# Substitutions in a minibinder against a DUF6884 domain-containing protein

The target was a DUF6884 domain-containing protein from Streptosporangiales, possibly a single domain of it.

Target sequence: MNPSSERSALPLVITGCSRRKRNTQVPLPALDLYEGGCIPELRRRLGHIPAFRARLRILSAEHGLIGADEPLLPYDRKLTPSRAAELRPLVTEHLRREFAATGTPPAVLLAAGPDYQSLVVGLLGSIDGLRLQTVDDTRHWAAISSVLDGWGWP

Starting binder sequence: MEYPVKVIFPKGAFIEFITSDKETKKLQQEATKEAIKEMGYNNPKNEVDPEKYFEVELPMNKEQRKKFFKIFFKKVEKKYKELEKERKK

Modelled complex:
Amino acid sequence: MNPSSERSALPLVITGCSRRKRNTQVPLPALDLYEGGCIPELRRRLGHIPAFRARLRILSAEHGLIGADEPLLPYDRKLTPSRAAELRPLVTEHLRREFAATGTPPAVLLAAGPDYQSLVVGLLGSIDGLRLQTVDDTRHWAAISSVLDGWGWP
Amino acid sequence: MEYPVKVIFPKGAFIEFITSDKETKKLQQEATKEAIKEMGYNNPKNEVDPEKYFEVELPMNKEQRKKFFKIFFKKVEKKYKELEKERKK
Repeated sequence: MNPSSERSALPLVITGCSRRKRNTQVPLPALDLYEGGCIPELRRRLGHIPAFRARLRILSAEHGLIGADEPLLPYDRKLTPSRAAELRPLVTEHLRREFAATGTPPAVLLAAGPDYQSLVVGLLGSIDGLRLQTVDDTRHWAAISSVLDGWGWP
Repeated sequence: MEYPVKVIFPKGAFIEFITSDKETKKLQQEATKEAIKEMGYNNPKNEVDPEKYFEVELPMNKEQRKKFFKIFFKKVEKKYKELEKERKK
């Protein structure tokens, strides 16, 4: 038996949450809750394909780093500098554990404004071999879509 | 339109900041140059059309990259706030 030590995950998409959310009294998967930024387009393109839906993450000022299927009710919280300082170590540790458990992705798309980018870029930029692309305007779907196309995603 | 700012760490990470307009590209480019200088490095001389492209290779180890990004995002945050104020009128 030859133990192979190399494993890689599919690329990962991380996006910032949006202030605009569906009005609901029943928890929804995170990908279905947000109505702003690029989340509706990501949901439309990838949300119905389990393998790719599973590679979506949302940065929430309230909840930290969450997956597409995290059940949520609507909330209202800003990412203040104080909150970012609280979240940064938690989000960083979450990503470290995820990568240790499932392998480091070869590429990450970070579609988020600079305040949300600052939560993760320090970690992601420290990972050798990782290709990070950011899009600072989450409404710039053409740029986001072009990154996904380059990965060969559906 | 895409306005990339690329930061490359040889034998390490590759980072491309994609912006949607020239003002945002300019502020990220300026923040990168200022952070490079604050870290004690010289900015690159041989840029290919700095209006369309900005690309740098930085021979930084992991600890230097952490410091670089701390400086970089502090500058970007300040510049973004200034740009937002200008746009509000």

All structures described here, and every gain, loss or lack of change in binding, were computed rather than measured.

## 1. E16S+F73W

E16S+F73W weakened predicted binding, so the starting design remained the running best. In the binder's second strand, S16 kept the backbone hydrogen bonds to target L132 and T134 but lost the glutamate's hydrogen bond to target Q133. In the binder's second helix, F73 had rested against target Q117, S118 and V121, whereas W73 reached only S118, and binder V76 lost contact with target P114.

The larger indole may have fitted poorly against the target helix, although its effect could not be separated from that of E16S. New contacts from binder M1 and Y3 evidently did not compensate.

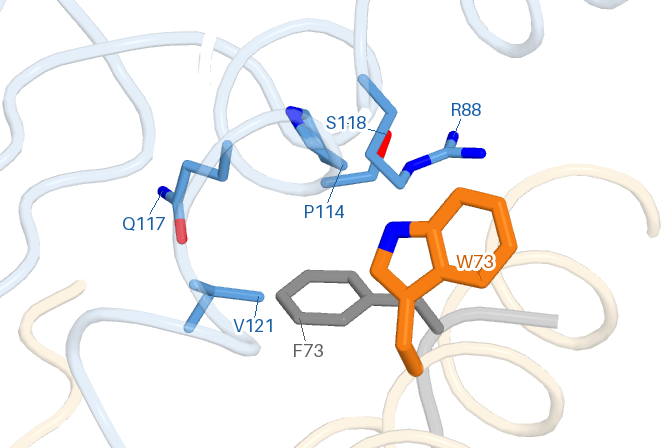
F73W near target P114, Q117, S118 and V121, with the old side chain in gray, the new one in orange and target residues in blue. In every panel, a dashed line is a polar contact in that particular model; the text follows the consensus of the predictions, so the two can differ.

## 2. P4R

For the P4R variant, predicted affinity rose sharply relative to the running best, and the substitution was carried forward. P4, in the binder's first strand, had made no stable contact with the target, and R4 only grazed target Q133. The gains lay elsewhere: binder K11 formed a salt bridge with target D128 and a backbone hydrogen bond with target G129, while binder T19 hydrogen-bonded to target D136.

Proline lacks an amide hydrogen and often disrupts a β-sheet. Replacing it may therefore have helped the binder's sheet present its second strand to the target.

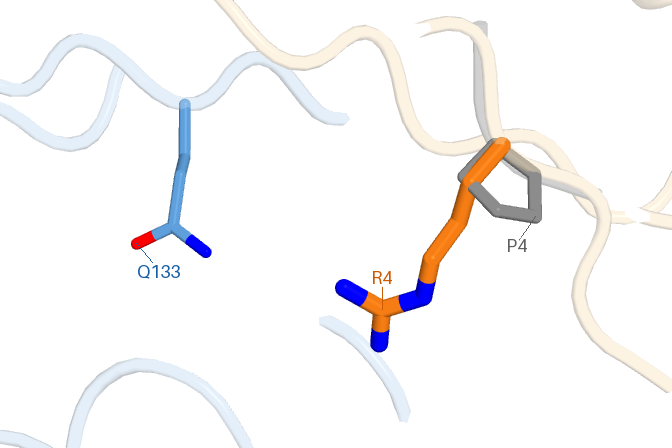
P4R beside target Q133.

## 3. P50T

With P50T, predicted binding went up, and this variant became the running best. Neither residue at this position in the binder's third strand made lasting contact with the target. Binder F14 gained packing against target Q133 and binder S20 a hydrogen bond to target D137, while binder K11 lost its contacts with target D128 and G129. Removing another strand proline plausibly benefited the fold, but the exchange of contacts alone did not explain the gain.

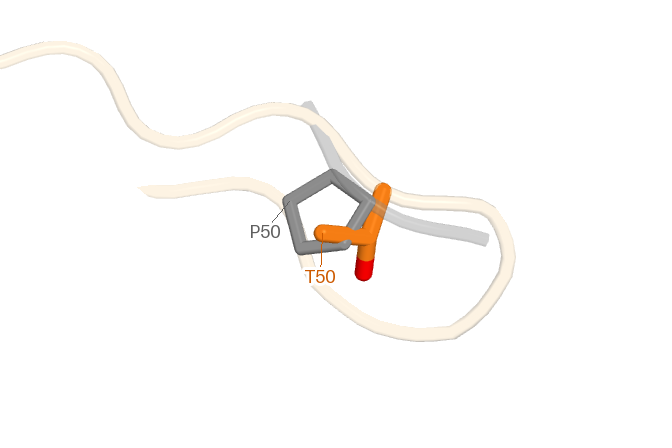
P50T, with no target residue near enough to be drawn.

## 4. I18E

Against the running best, the I18E variant was predicted to bind far more weakly, and it was discarded. I18, in the binder's second strand, had formed backbone hydrogen bonds with target T134 and D136 and laid its side chain against target V135. The variant could not be placed reliably on the target, so its contacts were unknown. A likely reason for the loss was the cost of stripping water from a carboxylate to set it against a nonpolar surface.

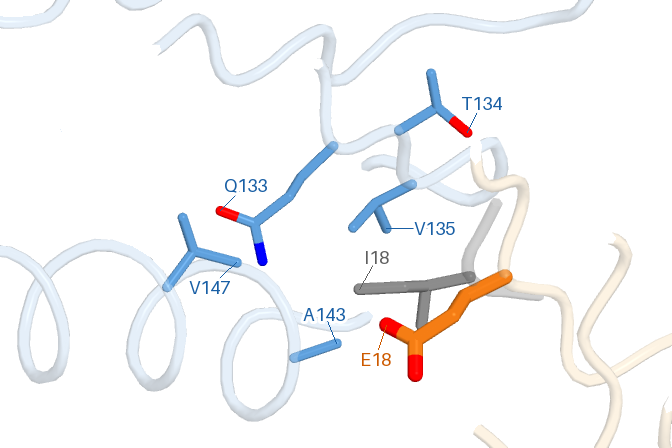
I18E with target Q133, T134, V135, A143 and V147.

## 5. F14Y+R65K

F14Y+R65K had no appreciable effect on predicted binding and was not retained. In the binder's second strand, Y14 reproduced the phenylalanine's backbone hydrogen bonds to target L130 and L132 and its packing against target R131 and Q133. In the binder's second helix, K65 traded the arginine's salt bridge with target D128 for a hydrogen bond to the backbone of target I127. This suggested that the salt bridge was replaceable, at least in this combination.

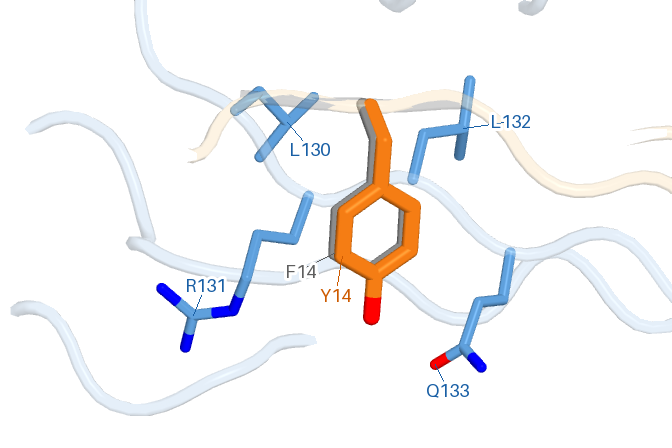
F14Y alongside target L130, R131, L132 and Q133.

## 6. I18V

For the I18V variant, computed affinity stayed about level, and the running best kept isoleucine. Binder V18 preserved the backbone hydrogen bonds to target T134 and D136 and the contact with target V135. Elsewhere, binder R65 exchanged its salt bridge with target D128 for a hydrogen bond to the backbone of target L130. Valine, like isoleucine, is nonpolar, β-branched and well suited to strands, which probably explained why it was tolerated where glutamate was not.

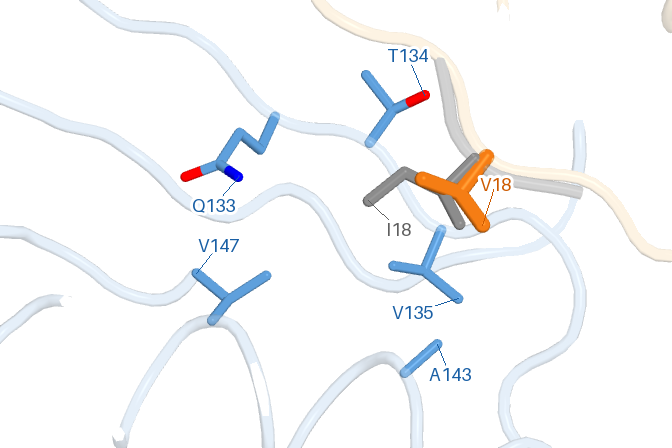
I18V with target T134, V135, A143 and V147.

## 7. F69N+Y80L

With F69N+Y80L, predicted binding was essentially unchanged, and neither substitution was carried forward. Both lay in the binder's second helix. F69 had leaned on target G125, and N69 instead hydrogen-bonded to that residue's backbone. L80 covered target P114 as the tyrosine had. Neither position appeared to require an aromatic ring, since an amide could engage the glycine backbone and an aliphatic side chain could meet the proline.

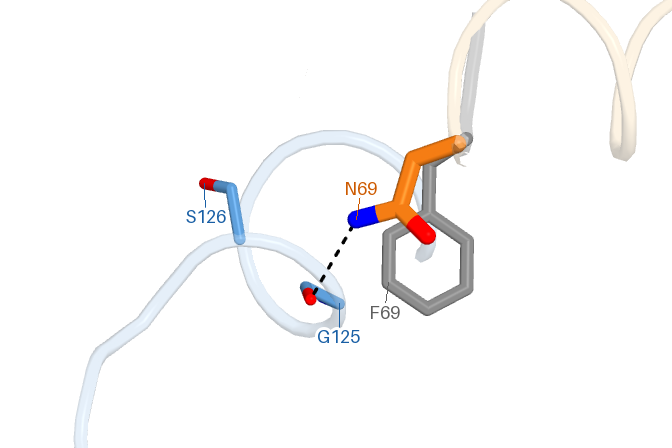
F69N next to target G125 and S126.

## 8. I18K+F69Y

Compared with the running best, the I18K+F69Y variant was predicted to bind more weakly and was set aside. Binder K18 hydrogen-bonded to target S146 and kept its backbone bond to target T134, but lost the packing against target V135 and the backbone bond to target D136. Binder T19 and S20 also lost their hydrogen bonds to target D136 and D137. Binder Y69, meanwhile, extended its contacts from target G125 to L124 and L132.

The loosened end of the strand, taken with the I18E result, pointed to charge at position 18 as the likelier cause, although neither substitution was examined alone.

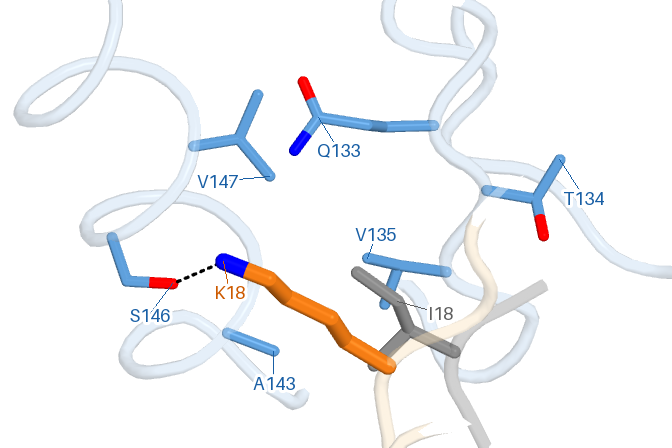
I18K among target T134, V135, A143, S146 and V147.

## 9. T19R

T19R greatly weakened predicted binding and was rejected. T19, at the end of the binder's second strand, had hydrogen-bonded to target D136. R19 formed a salt bridge with that aspartate and hydrogen bonds to target T134, but binder I18 lost its backbone bond to target D136, and binder S20 gave up its bond to target D137 while gaining contact with target H140.

Accommodating the long arginine may have displaced the end of the strand, though the contacts did not fully explain so large a loss. An added salt bridge was no guarantee of a better design.

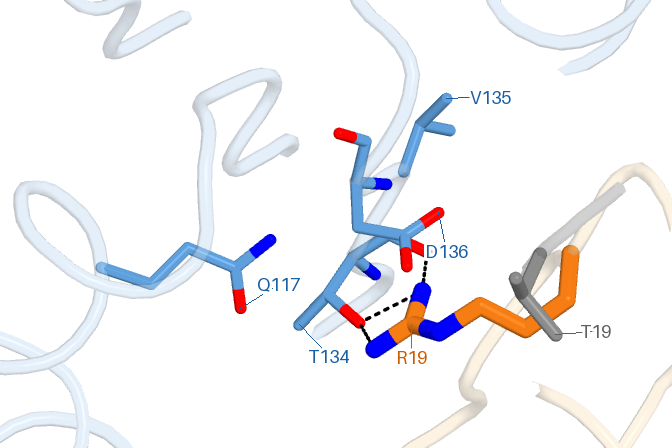
T19R with target Q117, T134, V135 and D136.

## 10. F69A+F72L

For the F69A+F72L variant, predicted affinity rose, and both substitutions joined P4R and P50T in the running best. In the binder's second helix, A69 still touched target G125, while position 72 had no persistent target contact before or after. Binder R65 gained a hydrogen bond to the backbone of target L130, and binder S20 came against target H140. Binder I15 and F17 lost packing against target L132 and T134, respectively, and binder I18 lost its backbone bond to target D136, which was thus apparently dispensable here.

Smaller side chains may have let the helix settle more comfortably against the target, but neither substitution could be credited individually.

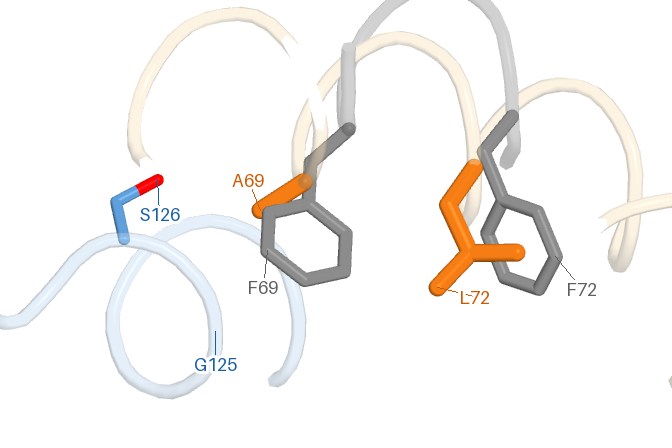
F69A+F72L, shown with target G125 and S126.

## 11. P44V+Y53G

With P44V+Y53G, modelled binding stayed about where it was, and the pair was not kept. Position 44 lay in a binder loop and position 53 in its fourth strand, and neither engaged the target steadily in either form. Unlike the prolines replaced earlier, P44 lay outside a strand, where its removal may have offered little. Opposing effects of the two substitutions could not be excluded.

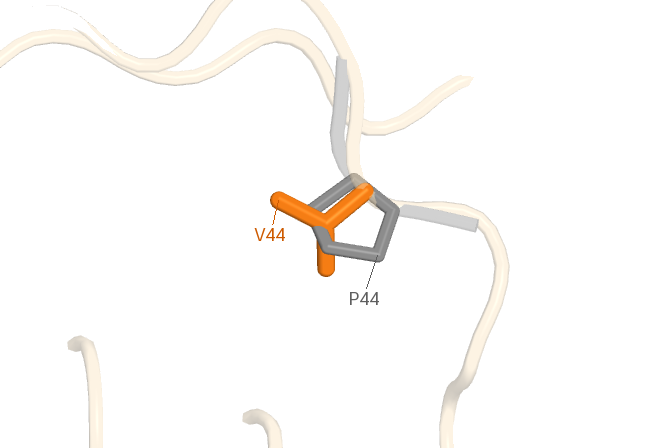
P44V, with no target residue within drawing range.

## 12. F73Y

The F73Y variant and the running best were predicted to bind about equally, so phenylalanine stayed. Either ring at this position in the binder's second helix lay against target V121, and the added hydroxyl found no new partner on the target. The site appeared to accept a single six-membered ring with or without a polar tip, whereas the bulkier tryptophan had been part of a less favorable variant.

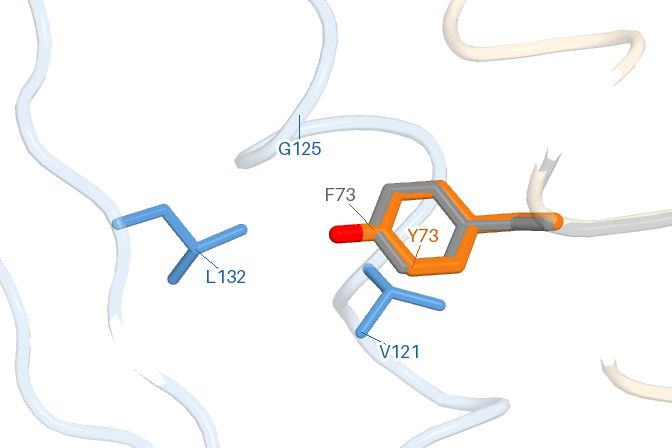
F73Y near target V121, G125 and L132.

## 13. G12E+Y80I

G12E+Y80I made little difference to predicted binding and was not adopted. In the binder's second strand, E12 only brushed target R131, as glycine had, and formed no salt bridge despite the complementary charges. Binder I80 maintained the contact with target P114, again suggesting that a nonpolar surface sufficed there. Binder I18 regained its backbone hydrogen bond to target D136 without evident net benefit.

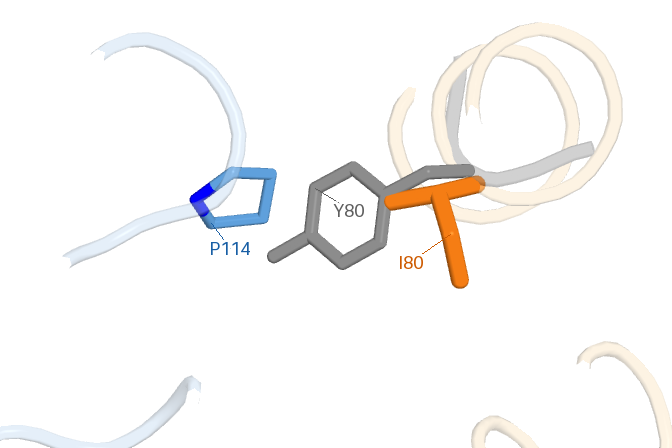
Y80I beside target P114.

## 14. F14M

For the F14M variant, computed affinity fell relative to the running best, which was left unchanged. Binder M14 kept the backbone hydrogen bonds to target L130 and L132 and the packing against target R131, but no longer reached target Q133. Binder E2, A13 and I18 also lost packing against target H140, G129 and V135, respectively, and new contacts from binder R4 and K11 did not make up the difference. A flat, rigid ring probably spanned the side chains of the target strand better than flexible methionine did.

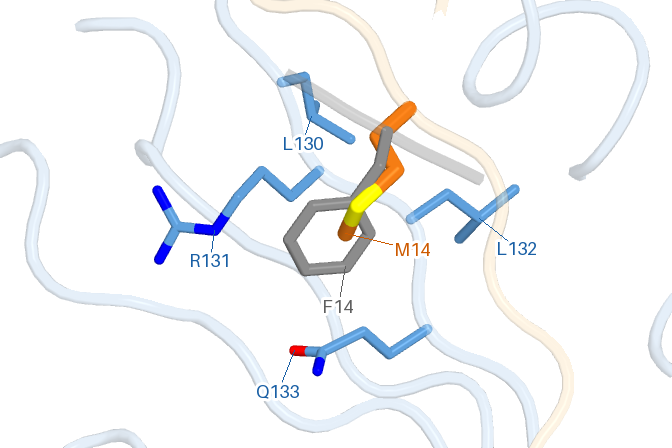
F14M alongside target L130, R131, L132 and Q133.

## 15. F14Y

With F14Y alone, predicted binding held roughly steady, and the running best retained phenylalanine. Binder Y14 preserved the backbone bonds to target L130 and L132 and covered both R131 and Q133 of the target. This agreed with the earlier paired variant and, set against F14M, suggested that the aromatic ring was the useful feature at this position.

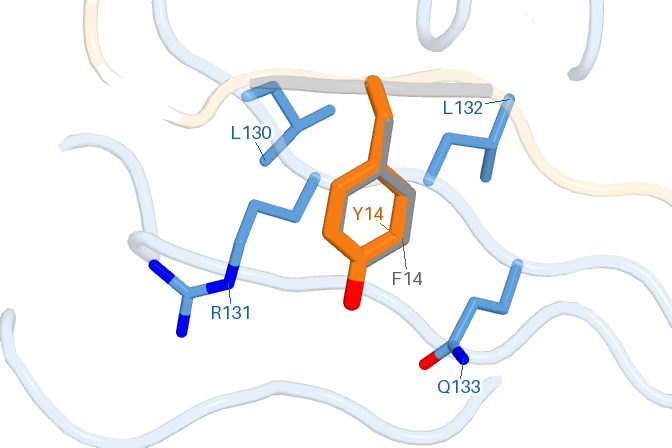
F14Y with the target segment from L130 to Q133.

## The best design and what the predictions favored

The best design overall was variant 10, which carried P4R+P50T+F69A+F72L and was predicted to bind far better than the starting design, with a confidently modelled interface.

Final binder sequence: MEYRVKVIFPKGAFIEFITSDKETKKLQQEATKEAIKEMGYNNPKNEVDTEKYFEVELPMNKEQRKKFAKILFKKVEKKYKELEKERKK

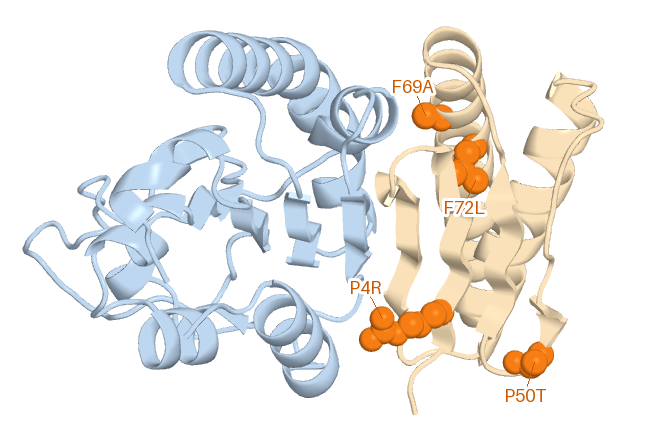
The final complex, with the target in pale blue, the binder in pale orange and side chains that differ from the start as orange spheres.

The predictions favored a binder strand paired backbone to backbone with target L130, L132 and T134, through binder positions 14, 16 and 18. Position 14 did best with phenylalanine or tyrosine lying across target R131 and Q133, and position 18 with isoleucine or valine against target V135. Binder E16 hydrogen-bonded to target Q133, although its contribution was never isolated. The small hydroxyl-bearing T19 and S20 of the binder suited target D136 and D137.

The binder's second helix supplied most of the remaining interface. There the predictions accepted phenylalanine or tyrosine at position 73 against target V121 and, in paired substitutions, leucine or isoleucine in place of Y80 against target P114. A long basic side chain at position 65 donated hydrogen bonds to the target backbone, and the smaller A69 and L72 were favored as a pair, with A69 facing target G125.

The predictions argued against charge at binder position 18, arginine at 19, methionine at 14 and, less certainly, tryptophan at 73. They also favored replacing the strand prolines at positions 4 and 50, suggesting that this target was best served by a regular sheet behind the contacting strand, even at positions that scarcely met the target.